The target was the TGS domain of threonine--tRNA ligase from Acidobacterium capsulatum.

Target sequence: KQIQVTLPDGTVKTFPAGTTPFQVAESISPRLAQAAVVARIQTTQPAAATVTAGSEADSKTASEAAMYSAADPGAPRLVDLSTPLEEDVQLALLT

Starting minibinder sequence: SAERRWERIRRKAEANPDFRATGVSPDEAYEEFRAKVRAAMPGISEAEIVALFRAYLKNQFPSLREELDRD

All structures and binding outcomes described here were computed, and none rests on an experimental measurement.

## Variant 1

The replacement A55->N, in binder helix 4, lowered predicted affinity, leaving the starting design as the incumbent. A55 had rested against target D80, whereas the asparagine variant could not be placed reliably on the target. There may have been too little room for a larger side chain beside D80.

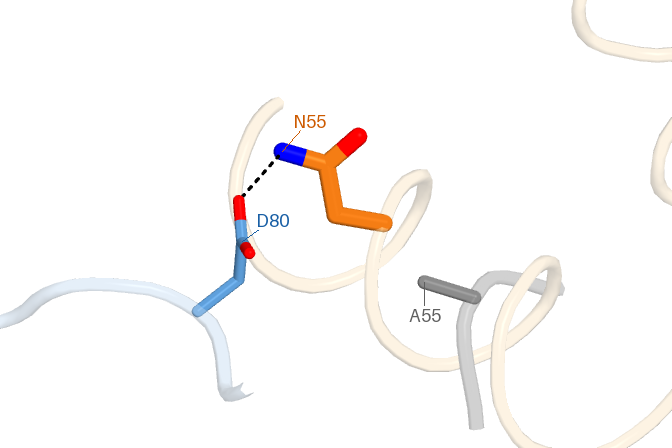
Binder A55->N near target D80, with the old side chain in gray, the new one in orange and the target residue in blue. Here and below, any dashes link polar atoms that lie close in one sampled model; a bond that most other predictions lack is treated as absent in the text.

## Variant 2

With A55->G at the same position, predicted affinity rose, and this variant became the incumbent. Glycine only grazed target D80. Binder L52 gained a contact with target V38, while binder K36 lost its packing and hydrogen bond with target T95. Together with the asparagine result, this suggested that helix 4 fitted best with minimal bulk facing D80.

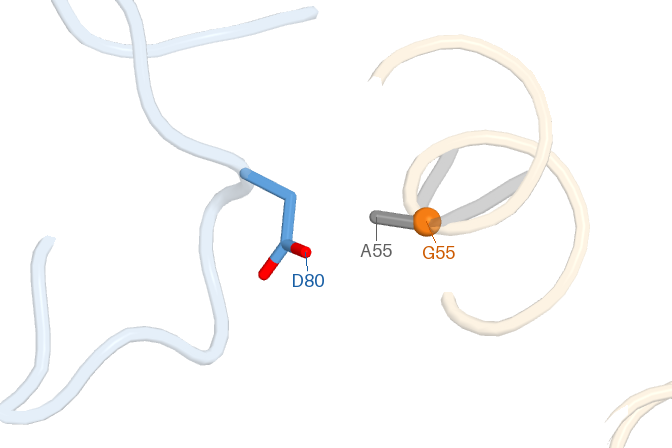
Binder A55->G near target D80, with the old binder superposed on the new pose.

## Variant 3

M41->Q, in the loop after binder helix 3, left predicted affinity essentially unchanged and was not adopted. Methionine had spanned target P76, R77 and L78, of which glutamine reached only L78. Binder N59 gained a contact with target F22, and binder L52 lost target V38. The wider reach of methionine thus appeared dispensable.

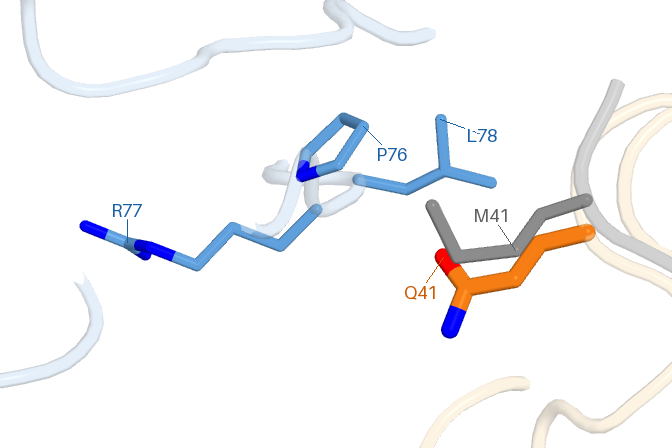
Binder M41->Q beside target P76, R77 and L78.

## Variant 4

The pair E32->D/E46->K, in binder helices 3 and 4, scored about level with the incumbent and was set aside. Neither position engaged the target consistently before or after, which may explain why a shorter acid and a charge reversal were tolerated together. Binder K36, V37 and A40 gained contacts with target T95, V38 and L78, respectively, while binder L52 lost target V38.

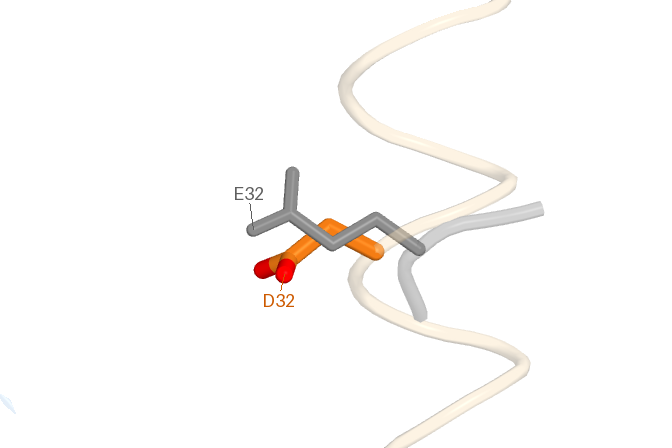
Binder E32->D, with no target residue near enough to be drawn.

## Variant 5

A40->G, in binder helix 3, was expected to reduce affinity and was rejected. Alanine had lightly brushed target R40 and L94, whereas glycine hydrogen-bonded to R40 through its backbone. Binder K36 gained contacts with target V37 and T95, and binder I44 with target L78, although binder L52 lost target V38. These contacts did not readily explain the decline; glycine's low helix propensity may have contributed.

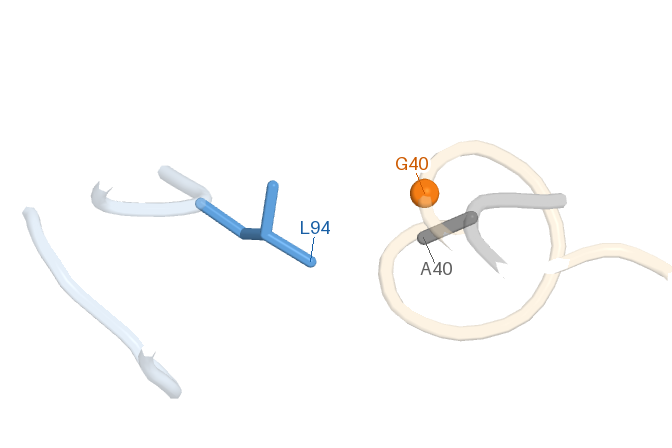
Binder A40->G beside target L94.

## Variant 6

Predicted affinity fell sharply with F33->R/E48->R, in binder helices 3 and 4, and neither replacement was kept. F33 had lain against target V37 and V38, while E48 had made no persistent contact. No dependable binding mode emerged for the variant. Exchanging an aromatic ring for a charge on that hydrophobic patch was a plausible cause, but the replacements were not tested separately.

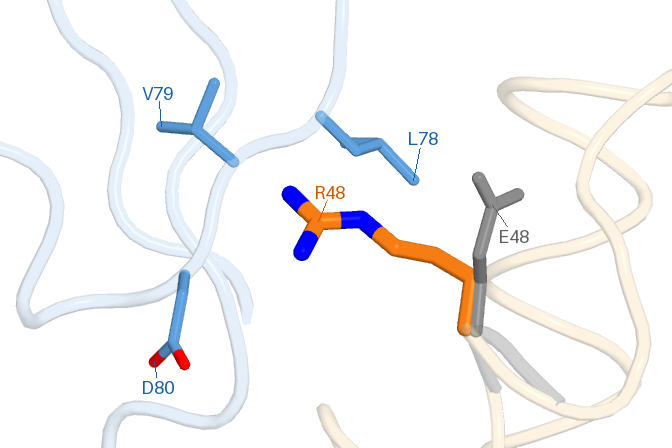
Binder E48->R near target L78, V79 and D80, with the old binder superposed on the new pose.

## Variant 7

E14->L, in binder helix 1, made no appreciable difference to predicted affinity, so the incumbent stood. Neither side chain had a lasting target contact, which presumably left the added hydrophobic surface without a partner on the target. Elsewhere, binder N59 came into contact with target F22.

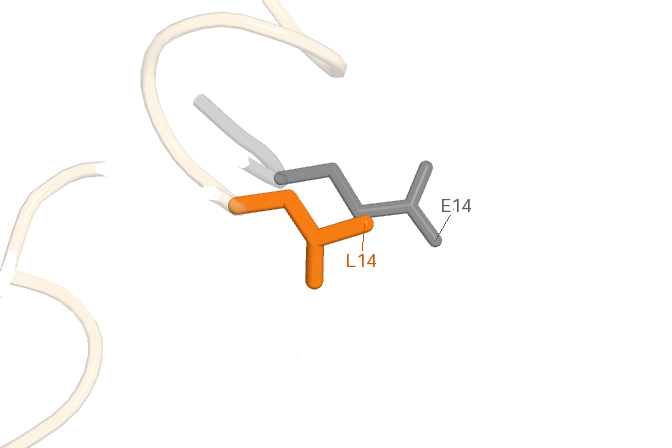
Binder E14->L, with no target residue close enough to show.

## Variant 8

Combining K12->R/Y56->M, in binder helices 1 and 4, held predicted affinity about steady, and the pair was not carried forward. Position 12 had no regular target partner in either form. Methionine at 56 met target V37 as tyrosine had, suggesting that this contact needed nonpolar surface more than an aromatic ring. Binder K36 recovered its packing against target T95 and its hydrogen bond to that residue's backbone.

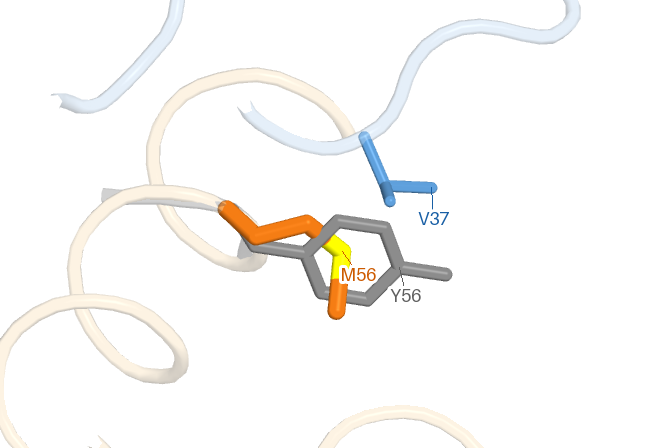
Binder Y56->M beside target V37.

## Variant 9

Q60->R, in binder helix 4, was expected to enhance affinity and joined G55 in the incumbent. Glutamine had only skimmed target Q34 and A36, whereas arginine hydrogen-bonded to their backbones. Its longer side chain and guanidinium donors probably suited the carbonyl oxygens of this segment.

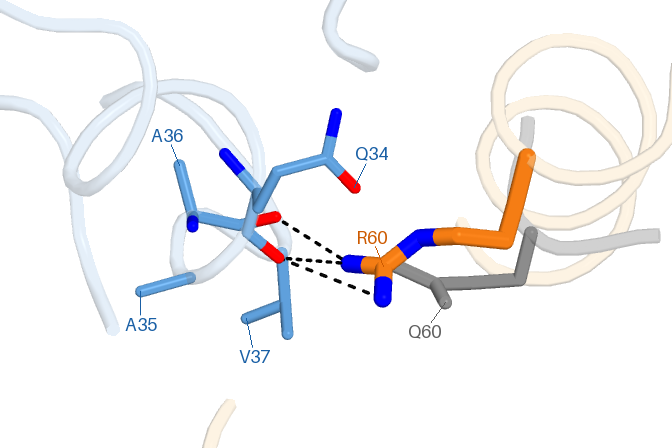
Binder Q60->R beside target Q34, A35, A36 and V37.

## Variant 10

L52->V, in binder helix 4, scored far below the incumbent and was discarded. Leucine had sat against target L78 and V79, while valine touched target V38 and L78. Binder R60 lost its hydrogen bonds to the backbone of target Q34 and A36. New contacts from binder K36, A40 and M41 to target T95, L94 and R40, respectively, did not compensate. The shorter, beta-branched side chain may have altered how the helix was seated.

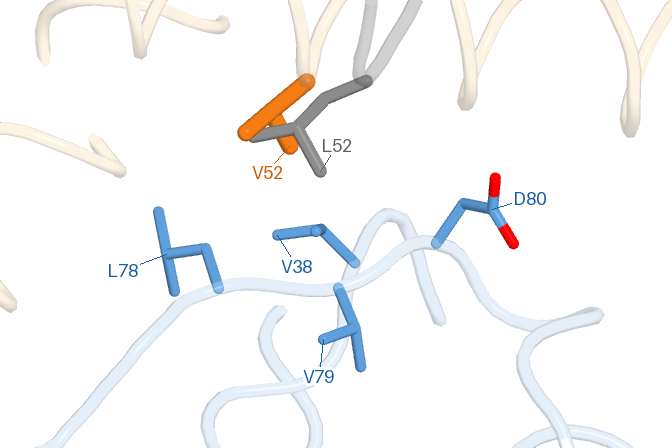
Binder L52->V among target V38, L78, V79 and D80.

## Variant 11

Predicted affinity fell with E48->W, in binder helix 4, so glutamate was retained. E48 had made only marginal contact with target L78, whereas tryptophan hydrogen-bonded to its backbone. Binder I44 also reached target L78, but the backbone of binder A40 lost a hydrogen bond to target R40 that was present in the incumbent. Accommodating the bulky indole may have cost more than the new contacts returned.

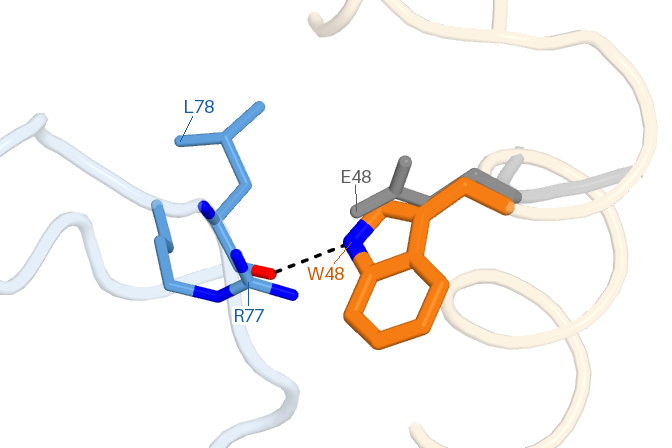
Binder E48->W beside target R77 and L78.

## Variant 12

A40->E/L52->V, in binder helices 3 and 4, was expected to reduce affinity greatly and was not adopted. Where A40 had offered a backbone hydrogen bond to target R40, glutamate formed a salt bridge with it and lay against both it and target L94. Valine at 52 kept target L78 but lost V79. Binder R60 lost its bond to the backbone of target A36, while binder K36 bonded to that of target T95 and binder N59 met target D80. Because L52->V alone had caused a large drop, it probably sufficed here; the separate effect of A40->E remained unknown.

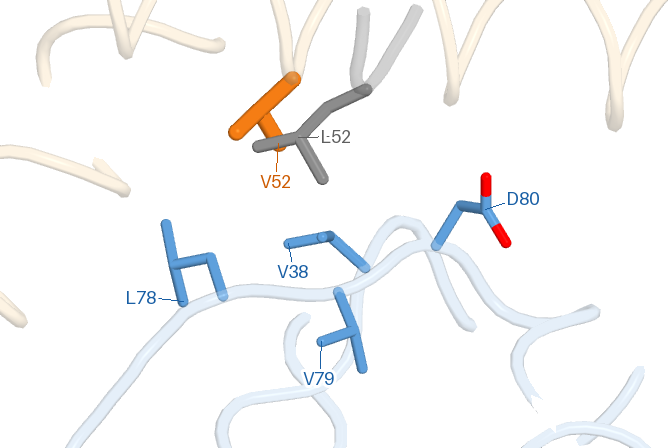
Binder L52->V in the double variant, with target V38, L78, V79 and D80.

## Variant 13

The variant M41->V/N59->M, altering the binder loop and helix 4, scored below the incumbent and was dropped. Valine at 41 kept target L78 but not R77. Methionine at 59 contacted target F22, L81 and S82, without the hydrogen bond that asparagine had made to S82. Binder R60 gained packing against target Q34, and binder L52 lost target L78. This variant alone could not apportion the decline between the replacements.

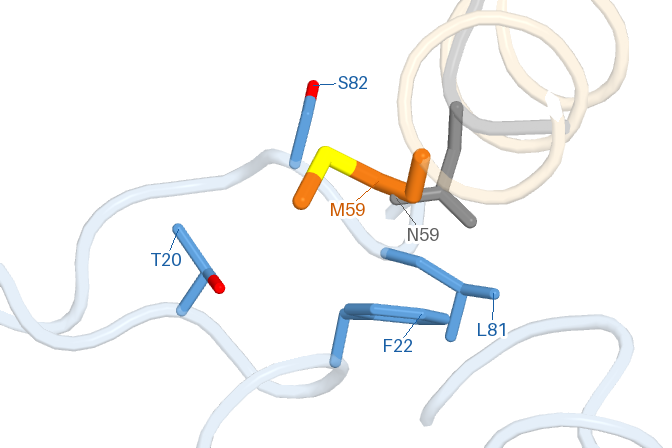
Binder N59->M in the double variant, with target T20, F22, L81 and S82.

## Variant 14

On its own, N59->M also lowered predicted affinity, and the incumbent was unchanged. Methionine lay against target L81, giving up the contact with target F22 and the hydrogen bond to target S82. Binder R60 gained a bond to the backbone of target A33 and packing against target Q34, while binder A40 lost its bond to target R40. Both M59 variants lacked the S82 hydrogen bond, suggesting that a polar amide suited this site better than a nonpolar chain.

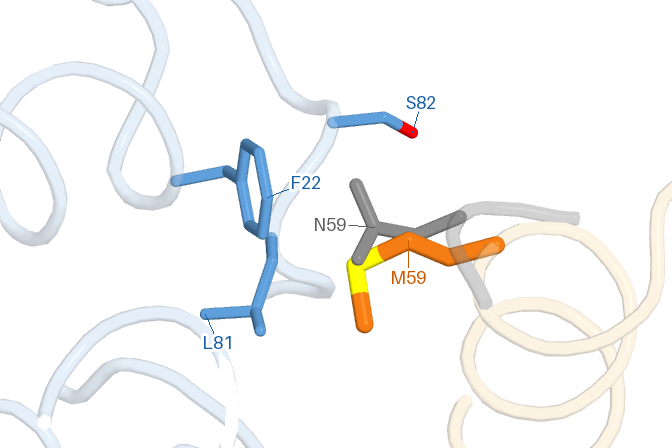
Binder N59->M beside target F22, L81 and S82.

## Variant 15

With M41->Q/E67->A, in the binder loop and helix 5, predicted affinity rose, and both replacements entered the incumbent. Glutamine kept methionine's contact with target L78 but lost R77, and position 67 had no sustained target contact before or after. The contacts did not explain the gain. M41->Q had been neutral in an earlier background, so the benefit could have come from E67->A, from the combination or from the changed background.

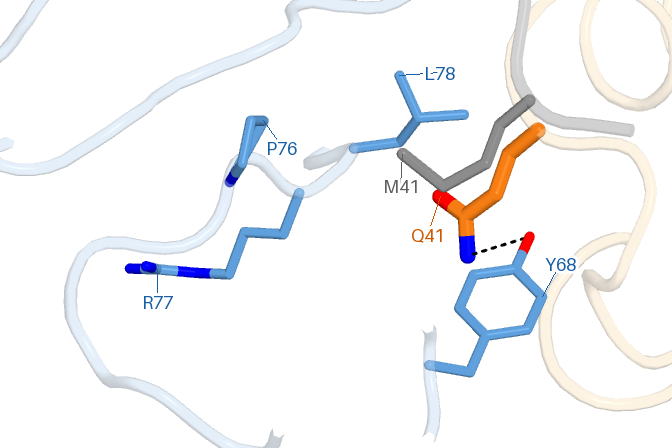
Binder M41->Q with target Y68, P76, R77 and L78.

## Final design

Variant 15, carrying M41->Q/A55->G/Q60->R/E67->A, was the best design overall. It scored far above the starting design, and its interface was predicted with moderate confidence.

Final sequence: SAERRWERIRRKAEANPDFRATGVSPDEAYEEFRAKVRAAQPGISEAEIVALFRGYLKNRFPSLREALDRD

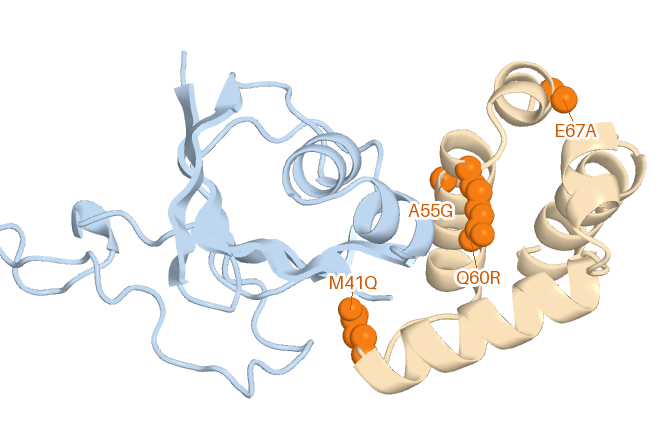
The final complex, with the target in pale blue, the binder in pale orange and the side chains that differ from the start as orange spheres.

## What the predictions favored

The predictions favored a binder that covered target V37, V38, L78 and V79 with largely nonpolar side chains, supplied here by binder F33, V37, L52 and Y56. Leucine was strongly preferred to valine at 52, whereas methionine appeared acceptable at 56. Binder K36 added a contact with target T95, and either methionine or glutamine at 41 could reach target L78.

Around this core, the models favored glycine at binder position 55 opposite target D80, alanine over glycine at 40, and asparagine at 59 to hydrogen-bond with target S82. Arginine was preferred to glutamine at 60, although its bonds to the backbone of target Q34 and A36 were not among the consistent contacts of the final model.

The predictions argued against asparagine at binder position 55, tryptophan at 48, methionine at 59 and paired arginines at 33 and 48. A new hydrogen bond or salt bridge did not ensure higher predicted affinity when existing contacts were lost along with it.